Single replacements in a minibinder against the UPF0102 protein GX755_04720

The target is the UPF0102 protein GX755_04720 from Bacillota: MKDKMKDKRKQTGQLGEEIALAYLLDQGYRLLTRNYQCSLGEVDLIVAKQDTLVFVEVRTRHGVRYGSPEESVSRTKRDRVRRVAQYYLKSYSNKDVPIRFDVVGIALGSQNEVVKLNHIQGAF

The starting design is a minibinder of 87 residues: MSEEEEKRYRIQRRLDIASKILEREGRKIWEEAKKAGYSYLKVIQKFAELRNEFVELVSDELLDNEEEAAKVFEKILMAFMARLRSQ

The site centres on a target helix that offers nonpolar surface at I19, A22, Y23 and L25, between the acidic E18 and D26. Target residues N112 to L117 form a loop and strand alongside. The binder covers this surface with its second helix, including Y40, L41, I44 and Q45, and its third, including E74, L77, M81 and R85.

All structures and effects on binding here are computed, not measured. Each step makes one replacement in the best design so far.

The first step is I44T, in the binder's second helix, where isoleucine rests against the target's A22, Y23 and D26. Against the starting design, the variant loses heavily on predicted affinity. It has no reliable bound pose, so its contacts cannot be read. Threonine is smaller and more polar, and probably suits this largely nonpolar patch poorly.

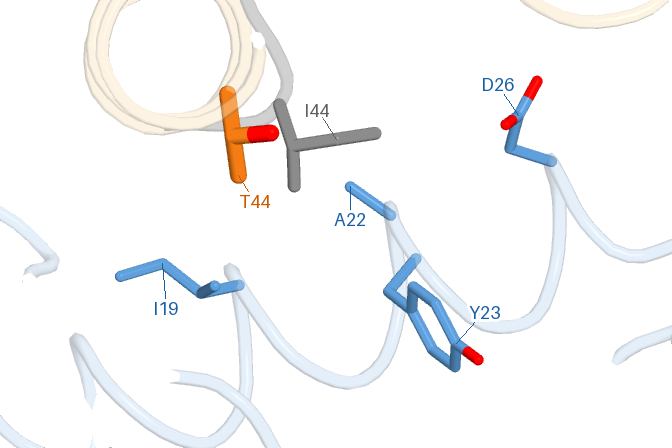
I44T laid onto the earlier design's pose, with the old side chain gray, the new one orange, and target residues I19, A22, Y23 and D26 blue. In every panel, a dashed line is a polar contact in that particular model; only those that persist from model to model count as bonds in the text.

M81V changes a methionine of the third helix that lies against the target's D26. Upon this replacement, the complex is predicted to form far less readily. Again the binder cannot be placed with confidence. Valine may be too short to reach D26, and its branching near the backbone is generally unfavorable in a helix.

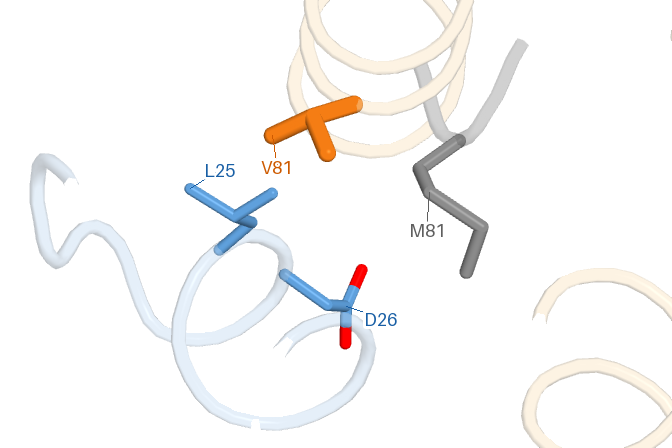
M81V beside target residues L25 and D26.

N52K replaces an asparagine of the second helix that touches the target's E18. Due to this change, the modelled interaction is reinforced, and K52 is carried forward. Lysine still lies against E18. No salt bridge appears, but a positive charge near that acidic side chain plausibly helps.

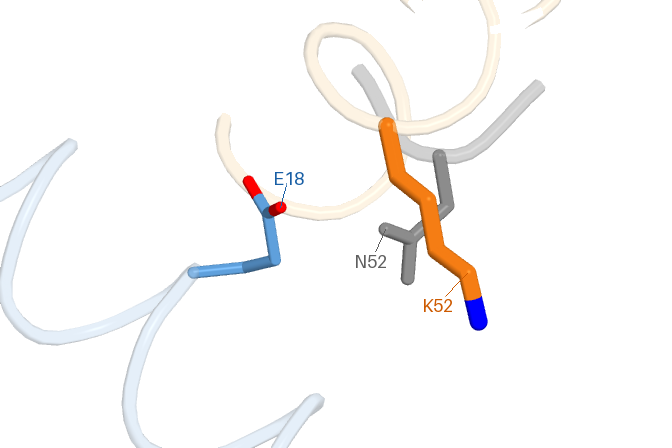
N52K beside target residue E18.

I44V shortens by one carbon the isoleucine that meets the target's A22, Y23 and D26. Against the best design so far, the variant loses on predicted affinity. Valine keeps A22 and Y23 but no longer reaches D26, which suggests that size matters here as well as nonpolar character.

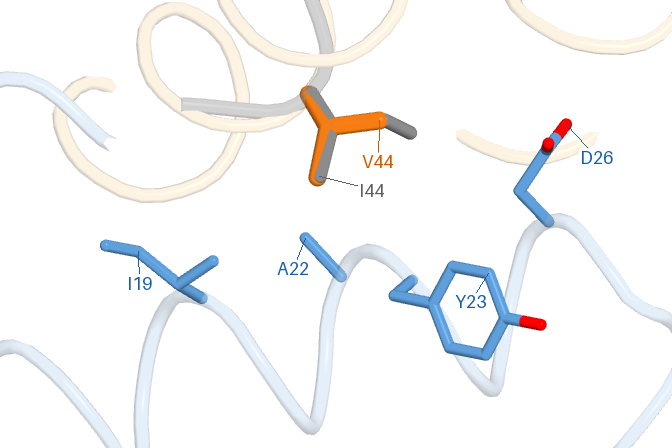
I44V among target residues I19, A22, Y23 and D26.

Y40E replaces a tyrosine of the second helix that leans on the target's Y23 and D26 and hydrogen bonds to D26 and Q27. With glutamate there, the complex is expected to form much less readily. No trustworthy pose emerges. A likely reason is that the change removes the ring while bringing a negative charge close to D26.

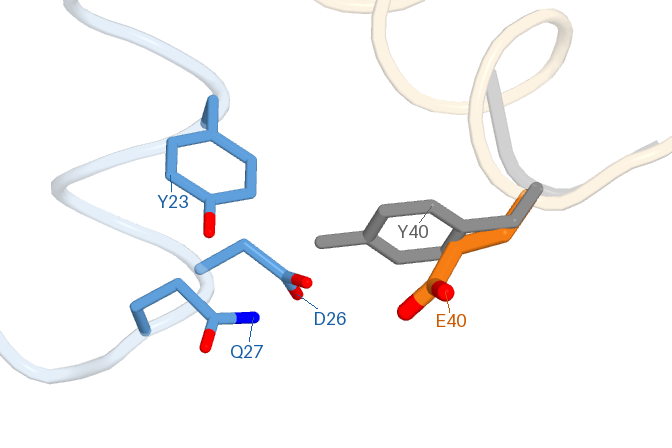
Y40E with target residues Y23, D26 and Q27.

Next comes Q45M. This glutamine of the second helix touches the target's I19, E113 and V114 and hydrogen bonds to the backbone of N112 and V114. The replacement severely undermines the computed interaction. Methionine contacts the target's L15, I19 and V114, but the hydrogen bonds are gone. Nonpolar contact apparently cannot make up for an amide that pairs with the loop's backbone.

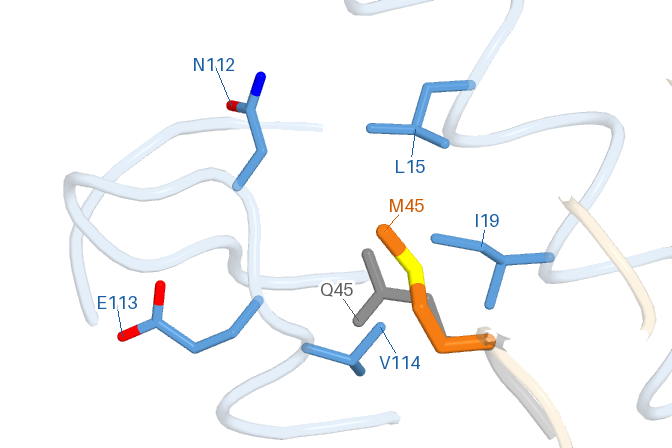
Q45M with target residues L15, I19, N112, E113 and V114.

R51K exchanges one positive side chain for another in the second helix. The arginine forms a salt bridge with the target's E18, touches L21 and sits near the like charge of R34. The variant falls behind the best design so far in predicted affinity. Lysine lies against E18, keeps the salt bridge and remains near R34, while binder L77 gains contact with target A22. The contact with L21 disappears, which may account for the loss.

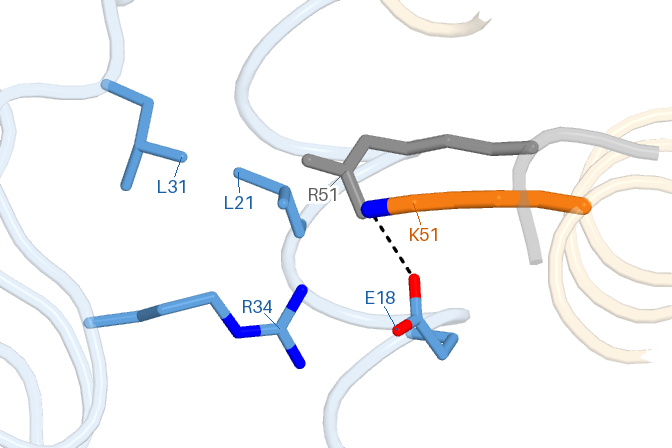
R51K with target residues E18, L21, L31 and R34.

M78R replaces a methionine of the third helix that only grazes the target's L25. Upon this replacement, the modelled complex forms more readily, and R78 joins K52 in the best design so far. Arginine hydrogen bonds to the backbone of the target's L25 and Y29. Its long reach and hydrogen bond donors probably turn a marginal position into a useful one.

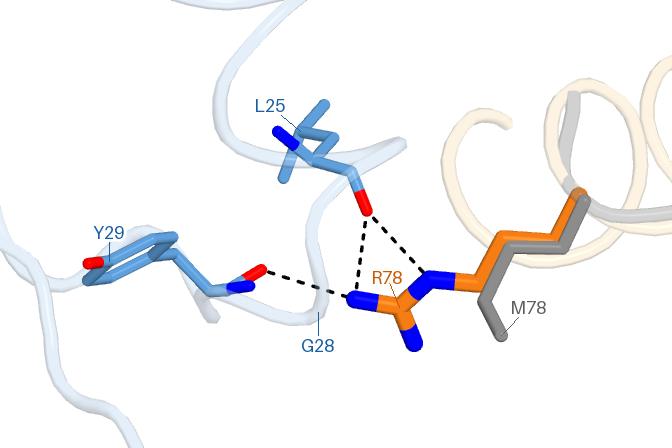
M78R beside target residues L25, G28 and Y29.

L41G removes a side chain of the second helix that rests on the target's K116 and L117. Due to this change, the predicted interaction is greatly weakened. Glycine just brushes the target's V114. Binder Y40 also stops packing against target D26, and binder Q45 loses target I19. Leucine may therefore steady its neighbors as well as cover the strand, and glycine's flexibility could loosen the helix.

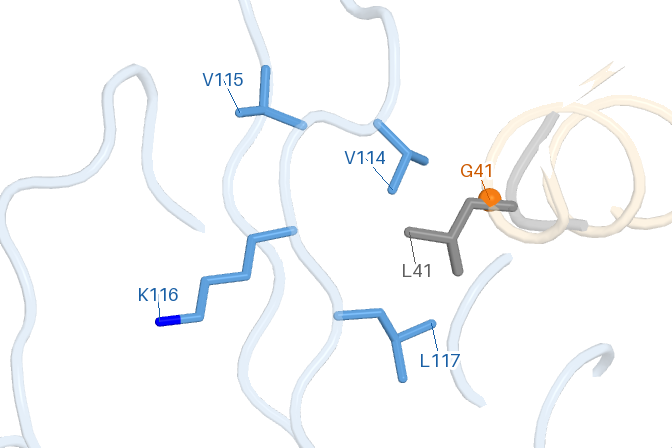
L41G with target residues V114, V115, K116 and L117.

Y40F takes the hydroxyl off the tyrosine that contacts the target's Y23 and D26 and hydrogen bonds to D26 and Q27. Against the best design so far, the variant loses on computed affinity. The ring still meets Y23 and D26, but the hydrogen bonds vanish. Since this loss is milder than that of Y40E, both ring and hydroxyl seem to contribute.

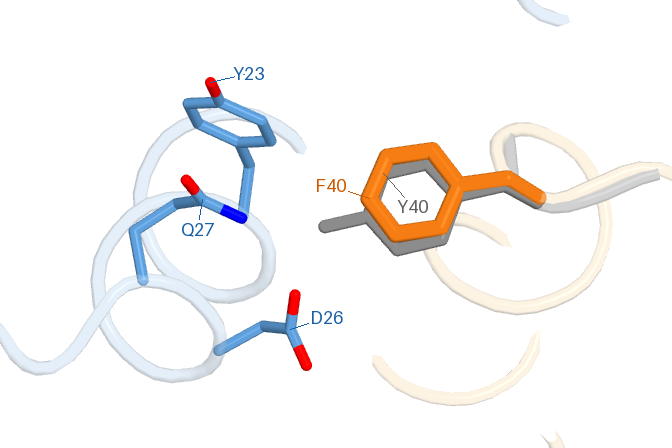
Y40F with target residues Y23, D26 and Q27.

I44M puts a longer, unbranched side chain where isoleucine meets the target's A22, Y23 and D26. With it, the complex is predicted to form far less readily. Methionine keeps A22 and D26 but loses Y23, and binder K52 parts from target E18. Taken with threonine and valine, this suggests that the patch selects for isoleucine's particular shape.

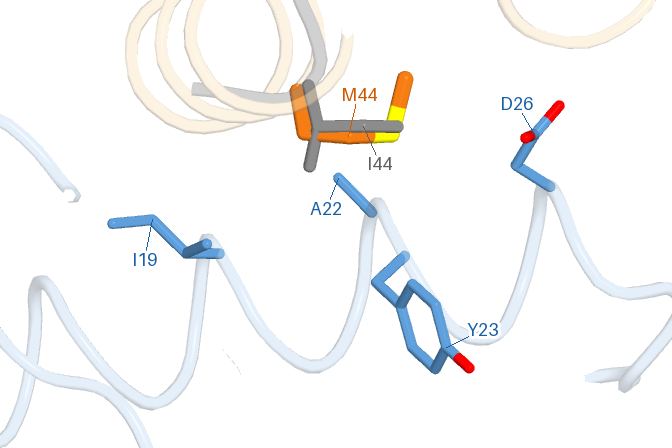
I44M among target residues I19, A22, Y23 and D26.

F73R replaces a phenylalanine of the third helix that sits against the target's L25. The change strongly undermines the modelled interaction. Arginine finds no lasting contact with the target. Binder R78 loses its hydrogen bond to the L25 backbone, although binder R85 gains one to the backbone of target D26. A charged group is probably a poor substitute for a ring beside leucine.

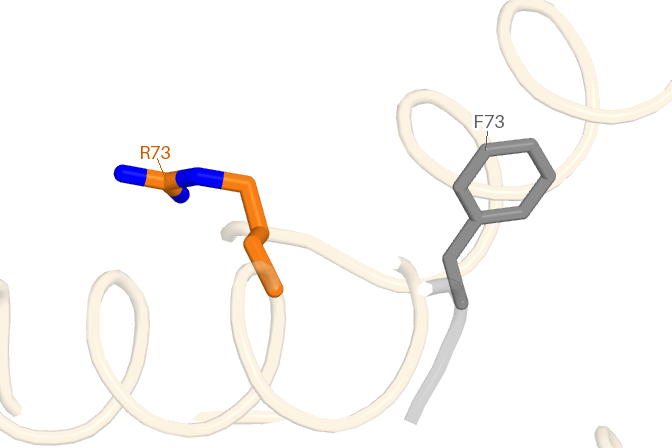
F73R, with the old binder laid onto the new pose and no target residue near enough to draw.

E74Q turns a glutamate of the third helix, which touches the target's L25, into its neutral amide. Against the best design so far, the variant wins on predicted affinity, and Q74 is kept. Glutamine still touches L25 and now hydrogen bonds to the backbone of L25 and Y29. Binder R78 gives up those bonds, instead lying against target D26 and bonding to its backbone. Unlike charged glutamate, glutamine can donate hydrogen bonds, which likely lets the two binder residues engage more of the target's backbone.

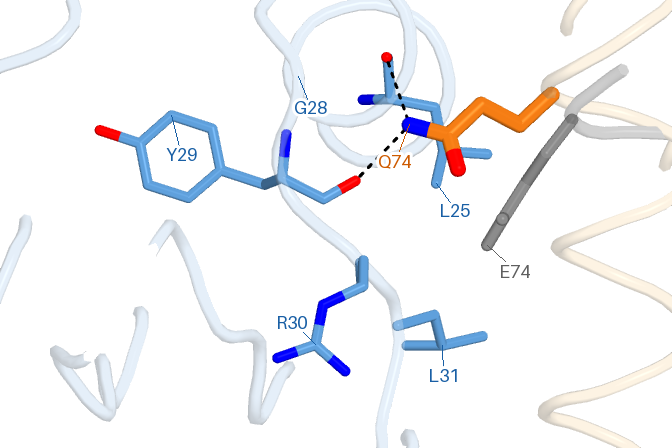
E74Q with target residues L25, G28, Y29, R30 and L31.

K71E reverses the charge of a lysine in the third helix that has no stable contact with the target. Upon this replacement, the complex is expected to form about as readily, and K71 stays. Glutamate only skims the target's R30, perhaps too lightly for the opposite charges to matter.

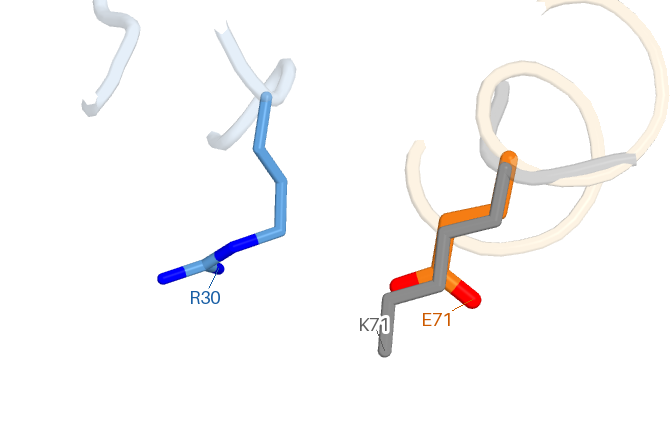
K71E near target residue R30.

R51Y puts a ring in place of the arginine that pairs with the target's E18, touches L21 and lies near R34. The computed interaction is essentially undisturbed, and R51 stays. Tyrosine keeps L21 while shedding both the salt bridge and the like charge near R34, effects that may cancel. Lysine kept the bridge, lost L21 and fared worse, so reaching L21 looks like the more useful feature.

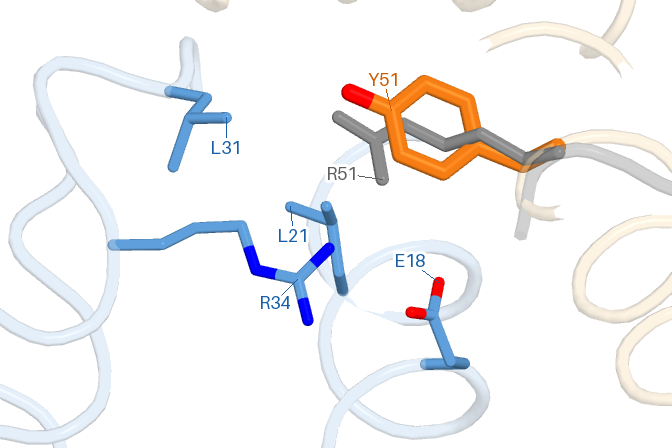
R51Y with target residues E18, L21, L31 and R34.

S59P replaces a serine of the second helix that makes no persistent contact with the target. The variant roughly ties with the best design so far on predicted affinity and is not kept. Proline makes no such contact either. It often disrupts helices, and the contacts do not explain why it is tolerated here.

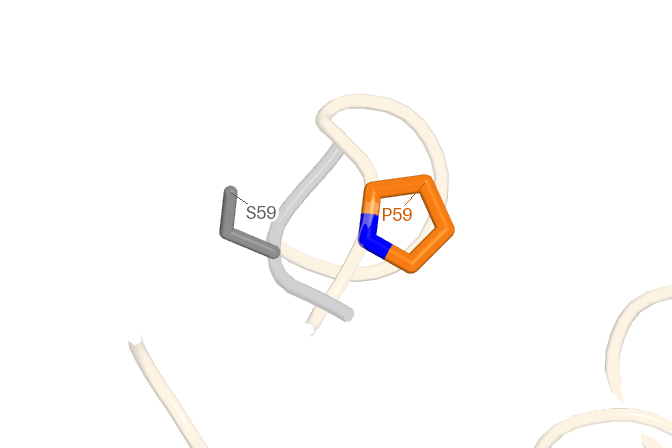
S59P, with no target residue near enough to draw.

R27K changes an arginine in the binder's first helix that does not steadily engage the target. With lysine there, the modelled complex forms about as readily, and R27 stays. Lysine also remains clear of the target, so this charge-preserving replacement probably leaves the interface alone.

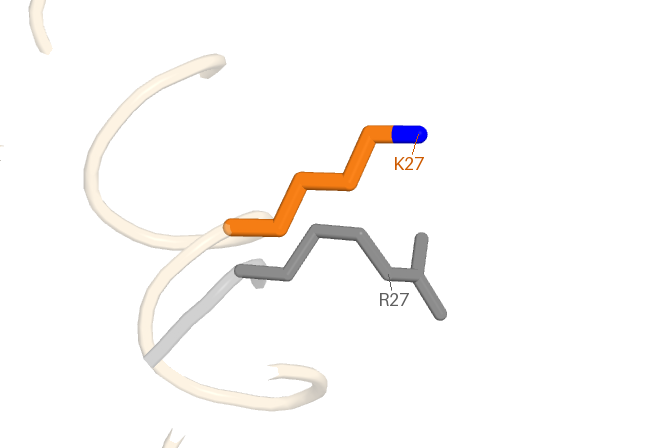
R27K, with no target residue close enough to show.

The best design overall carries N52K, E74Q and M78R, and is predicted, with a confidently modelled interface, to bind far better than the start: MSEEEEKRYRIQRRLDIASKILEREGRKIWEEAKKAGYSYLKVIQKFAELRKEFVELVSDELLDNEEEAAKVFQKILRAFMARLRSQ

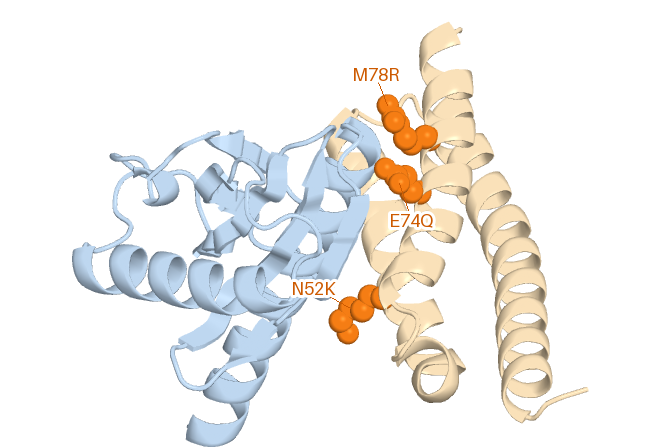
The final complex, with the target pale blue, the binder pale orange and the side chains that differ from the start as orange spheres.

Against this target, the predictions favor a closely fitted second helix. It should offer isoleucine at 44 for the target's A22, Y23 and D26, tyrosine at 40 for Y23, D26 and Q27, leucine at 41 for K116 and L117, and glutamine at 45 for the backbone of N112 and V114. Lysine is preferred to asparagine at 52, near target E18, and position 51 accepts arginine or tyrosine, both of which reach target L21.

On the third helix, the predictions favor phenylalanine at 73 against target L25, methionine at 81 against target D26, and hydrogen bond donors, glutamine at 74 and arginine at 78, for the target's backbone at L25, D26 and Y29. They disfavor shrinking or reshaping the fitted nonpolar side chains, removing the hydrogen bonding groups at 40 and 45, and trading the rings at 40 and 73 for charges. The replacements tried at 27, 59 and 71, outside the steady interface, bring no predicted gain.